The chosen site on this archaeal rhodanese-related sulfurtransferase posed a problem of mixed chemistry: nonpolar helical side chains lay beside acidic loops. An antibody Fv had to cover the former without leaving the carboxylates short of both water and polar partners. Whether a mutation strengthened, weakened or maintained binding was assessed by computation, and the structures too were modelled rather than measured.

Target: MDGEISPEDVEASLESEDRPRIIDIRSPGAFAQGHIPGSENVPFGDLPDRIEEFADAEHIVTVCPHGKASVQAARLIGSYEGTADATVKSMIGGLEAWEGELVTDGEAPESPF

Starting Fv: VH: QVQLQESGPGLVKPSETLSLTCTVSGFSVSDYILHWVRQAPGKGLEWLGVIFLIGITLYNTPFTSRLTISVDTSKNQFSLKLSSVTAADTAVYYCARSFAKDPTHWGQGTLVTVSS VL: EIVLTQSPDFQSVTPKEKVTITCRASQSVKKWLHWYQQKPDQSPKLLIKHASTLVSGIPSRFSGSGSGTDFTLTINSLEAEDAATYYCQQRYKYPRTFGQGTKLEIK

Predicted starting complex, target first:
């Protein structure tokens, strides 16, 4: 893995041309209840089975609640042949340290009628 | 001077557990993805499974109920256990390492025969 | 699971001939395909990585091409020492899979 990145720098990157793929390794339920805009949910245990989804990525940031498990996820992703030329970083402090916008998948809205 | 060497019993009885150890030198088992591959006599190569740097394992579908791959970082070794073996499990077993774009290194292979 | 199918299974060849071996994947593996050479009683030896990159120390008569689902290993001007079994392997997705092998014998 290529080190760590602050939540502030991740937030700044959301609007840049070099926007990273943000990989949220939490459960689908946790992801649905609030996540960084544009992030992708790949639960930690699914990473080996879904590793090809990262092939040819240029910049990857892994995210978890506290910034601990996402370090291990970044190491796993960085060991893949298809990401050998990518930067793979973990967000320091995790979502607990995130002060930016969160979006929800939410419950399906009830009919307006 | 990267080296991998398989070791273990060359003969295993049917229904028992096949157990192999890969001893490595020139690298740490904690820095690489570690694989087991086998080749039945006169047949092709069959990938069995892998253990990742962080201890997560993934096994080829036919082996998910019988295969265990583990690491002993203190001995710089990793191992394979295959339970409930039959004659179909007779093969040369190879250990191997990989990481990103680094060349894969293979052990020399060890023949395990399953016979009564 | 990604199935790799090699062709031919076996070929008897004359020294100095050009030999072509194909590998077809059941779904795209992009460029993440490797070629191995295996001689009797030896472990597999990597020849080509990433479809077309020749491994250091491998003779230049070996080359690889292709991407996606169709890949080719070529041996220009075959030598007697090239008698071996050749395997393709995809490293795009788990489980890792190998082709069934292509055995080359020298006439």
């Amino acid at each position: 893995m290529d080190g760590e990145i602050s939540p502030e720098d991740v937030e700044a990157s959301l609007e840049s041309e070099d926007r990273p793929r943000i990989i949220d390794i939490r459960s689908p339920g946790a992801f649905a209840q609030g996540h960084i805009p544009g992030s992708e949910n790949v639960p930690f245990g699914d990473l080996p089975d879904r590793i090809e989804e990262f092939a040819d990525a240029e910049h990857i940031v892994t995210v978890c609640p506290h910034g601990k498990a996402s370090v291990q996820a970044a190491r796993l992703i960085g060991s893949y042949e298809g990401t050998a030329d990518a930067t793979v970083k973990s967000m320091i402090g995790g979502l607990e340290a995130w002060e930016g916008e969160l979006v929800t998948d939410g419950e399906a809205p009830e009919s307006p009628f | 001077q990267v080296q991998l060497q398989e070791s273990g019993p060359g003969l295993v009885k049917p229904s028992e557990t096949l157990s192999l150890t890969c001893t490595v030198s020139g690298f740490s088992v904690s820095d690489y993805i570690l694989h087991w591959v086998r080749q039945a006599p006169g047949k092709g190569l069959e990938w069995l499974g892998v253990i990742f740097l962080i201890g997560i394992t993934l096994y080829n579908t036919p082996f998910t109920s019988r295969l265990t791959i583990s690491v002993d970082t203190s001995k710089n070794q990793f191992s394979l256990k295959l339970s409930s073996v039959t004659a179909a499990d007779t093969a040369v077993y190879y250990c191997a390492r990989s990481f990103a774009k680094d060349p894969t290194h293979w052990g020399q292979g060890t023949l395990v025969t399953v016979s009564s | 699971e990604i199935v790799l199918t090699q062709s031919p299974d076996f070929q008897s060849v004359t020294p100095k001939e050009k030999v072509t071996i194909t590998c077809r994947a059941s779904q795209s593996v992009k460029k993440w395909l490797h070629w191995y050479q295996q001689k009797p009683d030896q472990s597999p030896k990597l020849l080509i990585k990433h479809a077309s990159t020749l491994v250091s120390g491998i003779p230049s008569r070996f080359s690889g091409s292709g991407s996606g689902t169709d890949f080719t290993l070529t041996i220009n001007s075959l030598e007697a020492e090239d008698a071996a079994t050749y395997y393709c392997q995809q490293r795009y997705k788990y489980p890792r899979t190998f082709g069934q092998g292509t055995k080359l014998e020298i006439k």

Numbering ran sequentially along each chain. HC and LC mark the antibody's heavy and light chains, and residues with neither label belong to the target.

At the start, HC F52, HC I54, HC I56 and HC L58 covered the helical patch around F44, P48 and L76, while HC A100 formed a backbone hydrogen bond with S79. The light chain surrounded loop residue E81, and antibody lysines paired with E52, D56 and D85.

## Variant 1: LC position 91

LC R91→V was predicted to bind far more weakly than the starting design. The CDR-L3 arginine had formed a salt bridge with E81, and with valine the complex could not be modelled reliably. In this background, the carboxylate may have been left without an adequate countercharge.

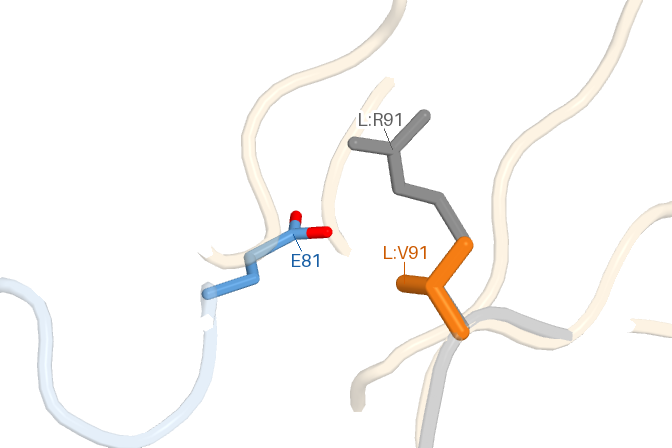
LC R91→V near E81, overlaid on the earlier pose, with the old side chain gray, the new one orange and target residues blue. Each close-up shows one of several predicted models, with close polar atoms joined by dashes; the text counts only contacts that most of the models share.

## Variant 2: LC position 32

LC W32→L gave a better predicted binder than the start and became the running best. The CDR-L1 tryptophan had rested against E81 and G82. Leucine kept both contacts and reached Y80, while LC K30 gained packing against A55. The smaller side chain probably fitted this loop more comfortably.

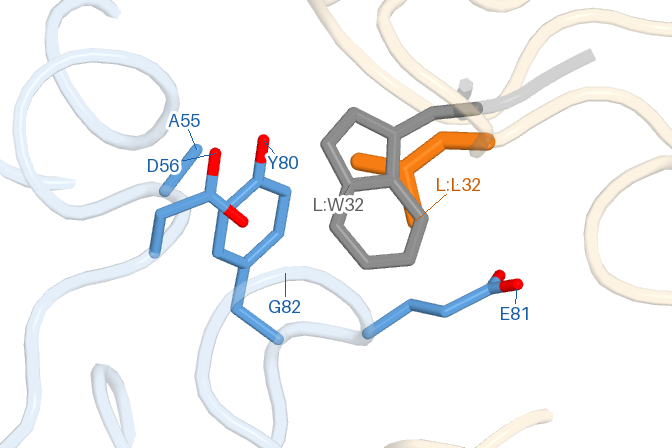
LC W32→L with target residues A55, D56, Y80, E81 and G82.

## Variant 3: HC position 33

Made on the new running best, HC I33→R was predicted to impair binding severely. The CDR-H1 isoleucine had lain against helical S79, whereas the mutant had no dependable placement on the target. A long, charged side chain may have been hard to accommodate so near the helix.

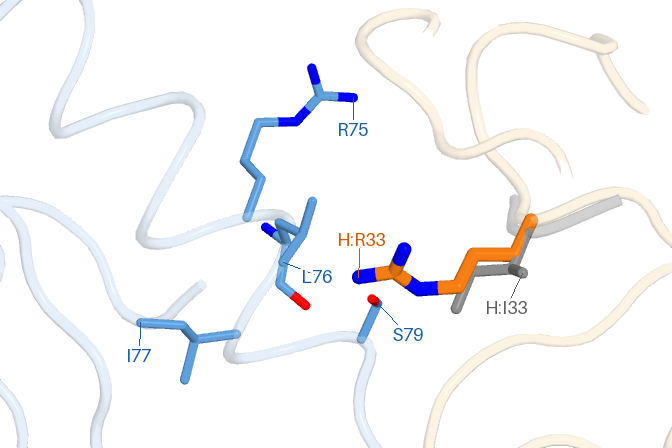
HC I33→R overlaid on the earlier pose, with R75, L76, I77 and S79.

## Variant 4: LC position 32

LC L32→V was a much poorer predicted binder than the running best. Where leucine had touched Y80, E81 and G82, valine only grazed the last two. It seemed too short to reach the loop properly, so leucine stayed.

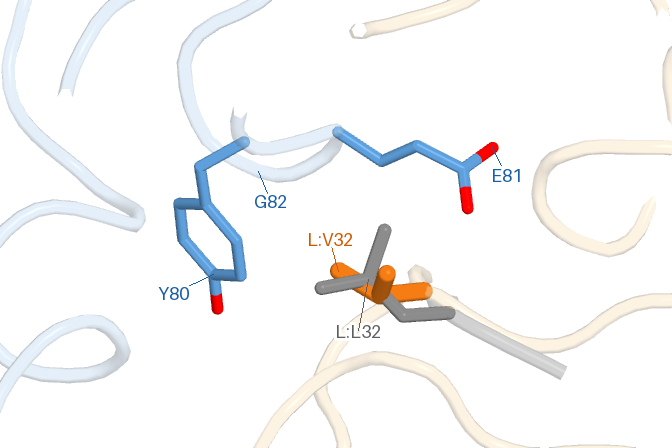
LC L32→V beside Y80, E81 and G82.

## Variant 5: LC position 91

LC R91→V, now in the presence of LC L32, was predicted to improve binding and became the running best. Valine packed against E81, and the salt bridge passed to LC R96. The hydrogen bonds from LC H34 and LC H50 to E81 were lost, while HC A100 gained contact with A84.

Only LC position 32 distinguished this design from variant 1. Leucine there may have let E81 settle within reach of LC R96, making the original arginine dispensable.

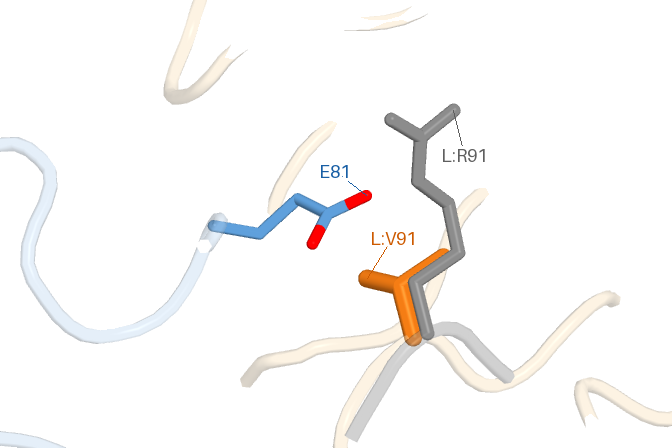
LC R91→V beside E81.

## Variant 6: HC position 98

With HC S98→K, the Fv was predicted to bind more weakly than the running best. Neither side chain at this CDR-H3 position did more than brush E81, so the added charge found no salt bridge. Despite small gains nearby, HC K101 lost its pairing with D85 and HC I54 lost contact with L76, which may explain the decline.

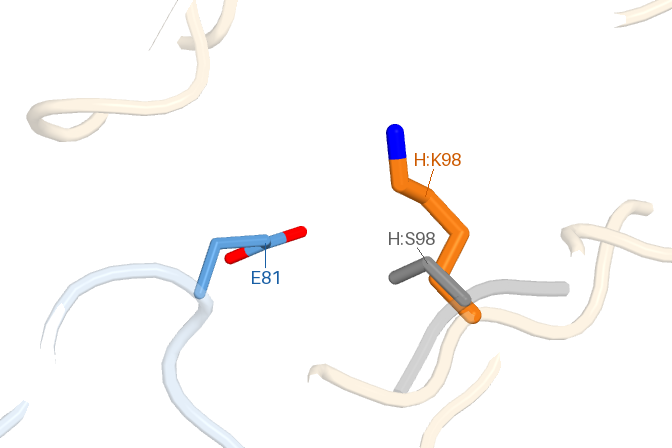
HC S98→K near E81.

## Variant 7: LC position 50

LC H50→R left predicted binding essentially unchanged and was not kept. The CDR-L2 histidine had packed against E81, while arginine only skimmed E81 and A84. A new contact between HC A100 and S79 may have offset that loss.

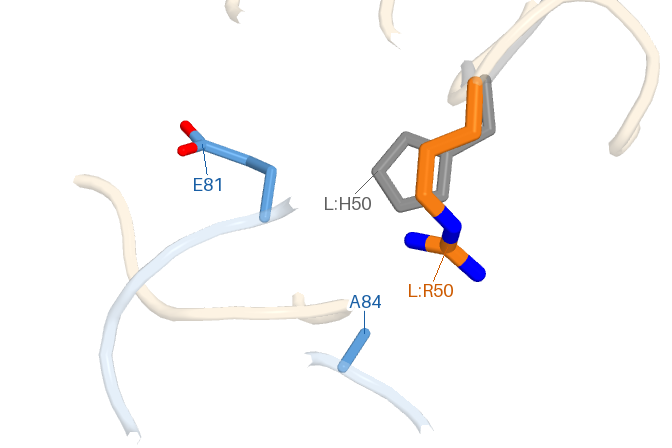
LC H50→R with E81 and A84.

## Variant 8: LC position 93

LC K93→F made a poorer predicted binder than the running best. The CDR-L3 lysine had both lain along helical E52 and paired with its charge. Phenylalanine preserved only the packing, and LC K30 lost contact with A55. An aromatic ring was probably an unsuitable neighbour for this carboxylate.

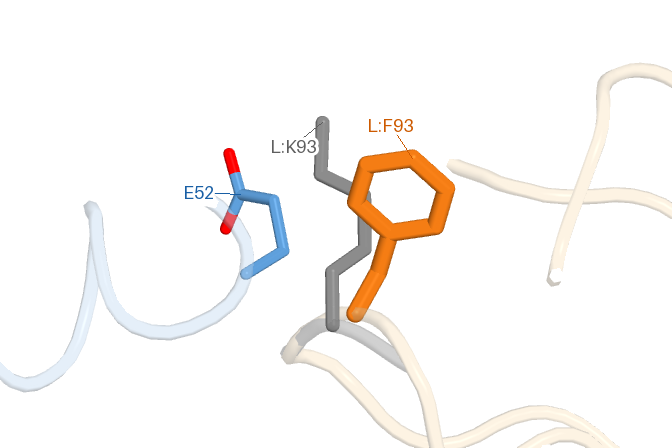
LC K93→F beside E52.

## Variant 9: LC position 91

LC V91→H was predicted to impair binding, and valine was retained. Both side chains packed against E81, but with histidine HC A100 no longer met A84. The larger, more polar ring may have disturbed the seating of the target loop.

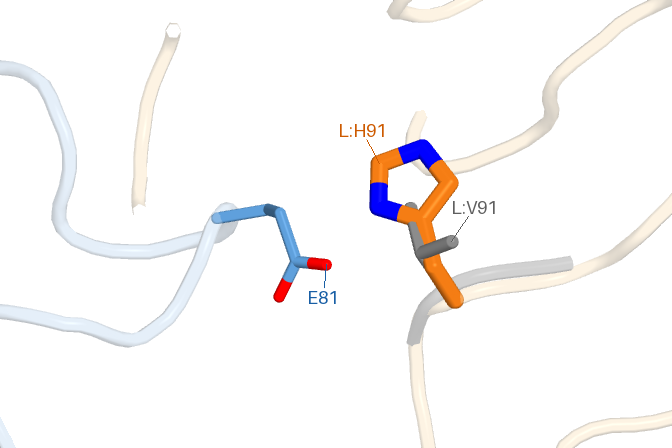
LC V91→H beside E81.

## Variant 10: HC position 53

HC L53→Y was predicted to bind more weakly than the running best. In CDR-H2, tyrosine kept leucine's contact with R75 and added hydrogen bonds to the backbone of R75 and L76. However, neighbouring HC I54 came away from L76. The new bonds apparently did not repay the lost nonpolar packing and the cost of desolvating a hydroxyl.

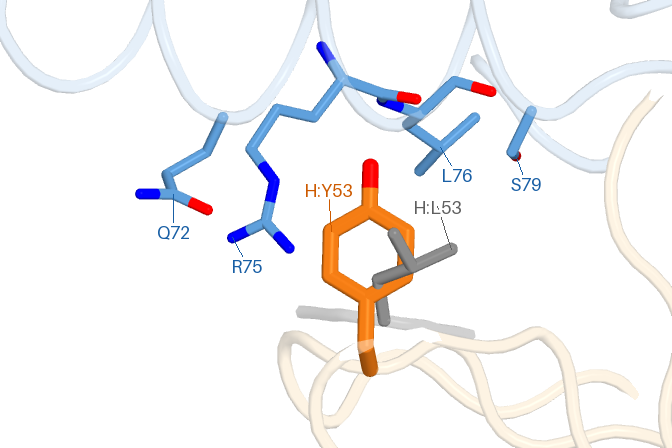
HC L53→Y with Q72, R75, L76 and S79.

## Variant 11: LC position 96

LC R96→H produced a far poorer predicted binder. This CDR-L3 arginine had supplied the running best's salt bridge to E81, and no reliable pose emerged without it. Histidine, shorter and mostly neutral, presumably lacked both the reach and the charge to substitute.

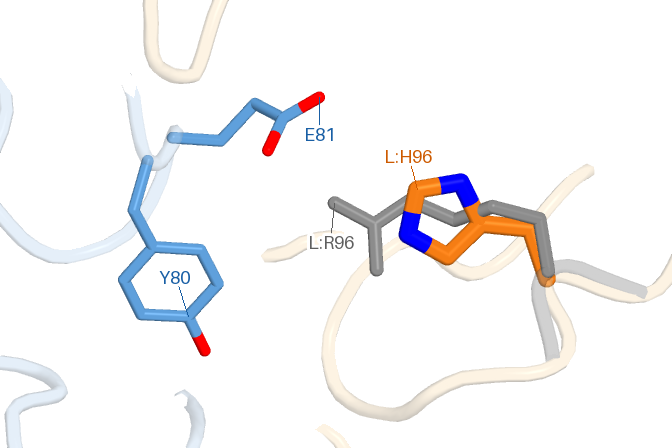
LC R96→H overlaid on the earlier pose, with Y80 and E81.

## Variant 12: HC position 58

HC L58→F was predicted to bind much more weakly than the running best. The CDR-H2 leucine had sat against P48, but phenylalanine found no consistent contact. The Fv shifted, separating HC I54 from L76 and HC K101 from D85. The ring may have been too bulky for the original arrangement.

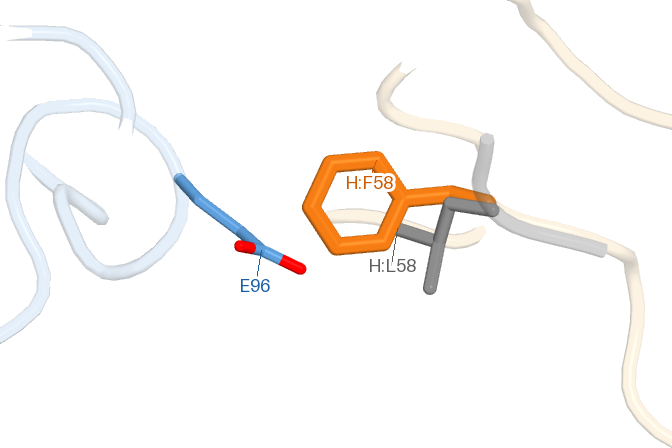
HC L58→F with target E96, the old binder overlaid on the new pose.

## Variant 13: HC position 33

HC I33→N was predicted to bind more tightly and became the running best. Asparagine replaced isoleucine's packing against S79 with a hydrogen bond. HC L53 also gained contact with S79 and HC I54 with R75, although HC L58 no longer packed against P48, nor LC H50 against E81. A compact, neutral amide seemed to suit the serine better than either a hydrocarbon or the much longer arginine.

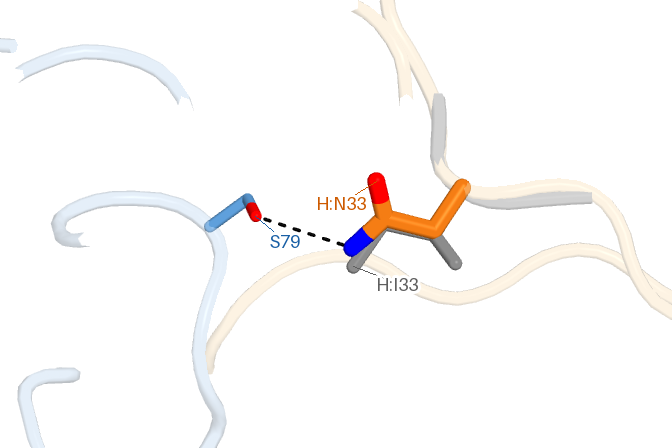
HC I33→N beside S79.

## Variant 14: LC position 93

Predicted binding was about the same after LC K93→G, and lysine was retained. Glycine gave up the salt bridge and nearly all contact with E52, while LC K30 gained a hydrogen bond to the A55 backbone. That bond may have compensated, and the result suggested that phenylalanine's earlier penalty involved more than lost charge.

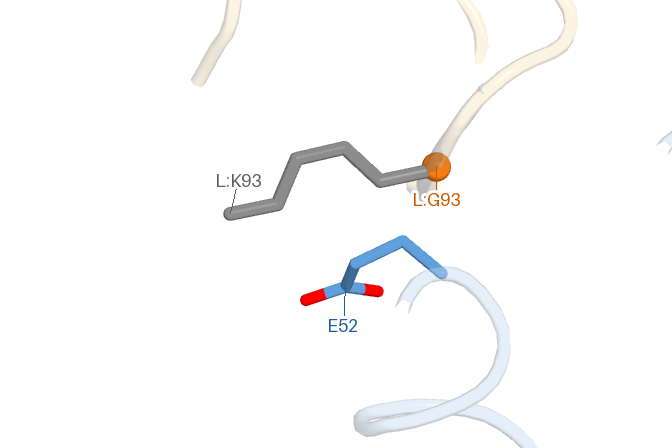
LC K93→G near E52.

## Variant 15: LC position 96

LC R96→Y was predicted to impair binding greatly relative to the running best. The salt bridge to E81 disappeared, tyrosine made no lasting target contact, and the Fv adopted a different pose. As with histidine, the loss of a positive partner for E81 was the likely cause.

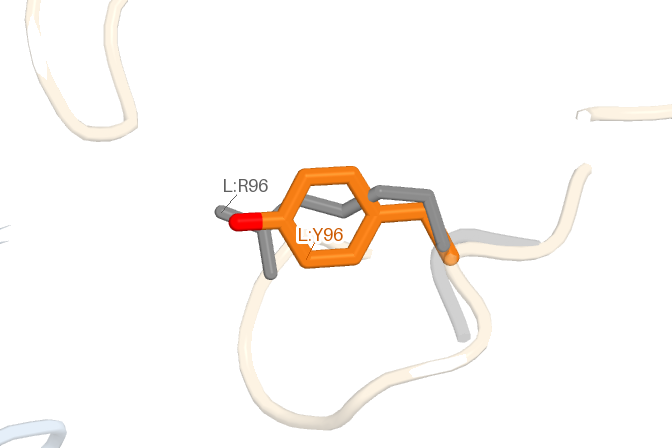
LC R96→Y, with the old binder overlaid on the new pose and no target residue near enough to draw.

## The resulting design and its interface

The overall best was variant 13, carrying HC I33→N + LC W32→L + LC R91→V. It was a far better predicted binder than the start, with a confidently modelled interface.

Final Fv: VH: QVQLQESGPGLVKPSETLSLTCTVSGFSVSDYNLHWVRQAPGKGLEWLGVIFLIGITLYNTPFTSRLTISVDTSKNQFSLKLSSVTAADTAVYYCARSFAKDPTHWGQGTLVTVSS VL: EIVLTQSPDFQSVTPKEKVTITCRASQSVKKLLHWYQQKPDQSPKLLIKHASTLVSGIPSRFSGSGSGTDFTLTINSLEAEDAATYYCQQVYKYPRTFGQGTKLEIK

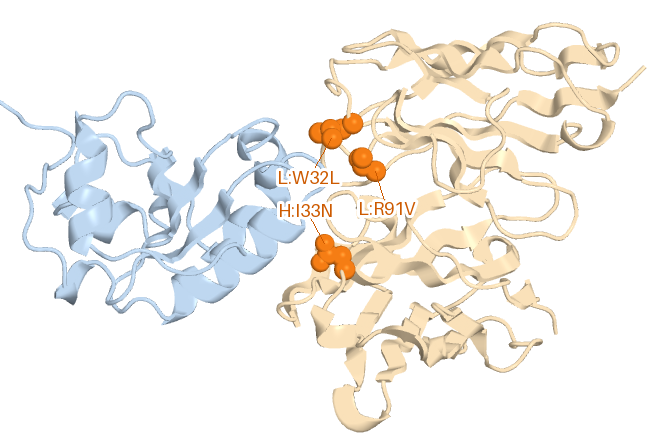
The final complex, with the target pale blue, the binder pale orange and side chains that differ from the start as orange spheres.

Around E81, the predictions favored one well-placed arginine, LC R96, accompanied by aliphatic packing. Leucine suited LC position 32 better than tryptophan or valine, and valine was preferred at LC position 91 only once that leucine was present.

Along the helices, they favored a small hydrogen-bonding partner for S79, HC N33, and nonpolar cover from HC F52, HC L53, HC I54 and HC I56. Backbone hydrogen bonds from HC A100 to S79 and LC Y92 to Y80 also persisted, as did salt bridges from LC K30 to D56 and HC K101 to D85, though these positions were never varied. The pairing of LC K93 with E52 appeared replaceable.

The predictions argued against removing LC R96, placing arginine at HC position 33, or introducing aromatic rings at HC positions 53 and 58 or LC positions 91 and 93. Extra positive charge near E81, at HC position 98 or LC position 50, formed no salt bridge and brought no predicted benefit.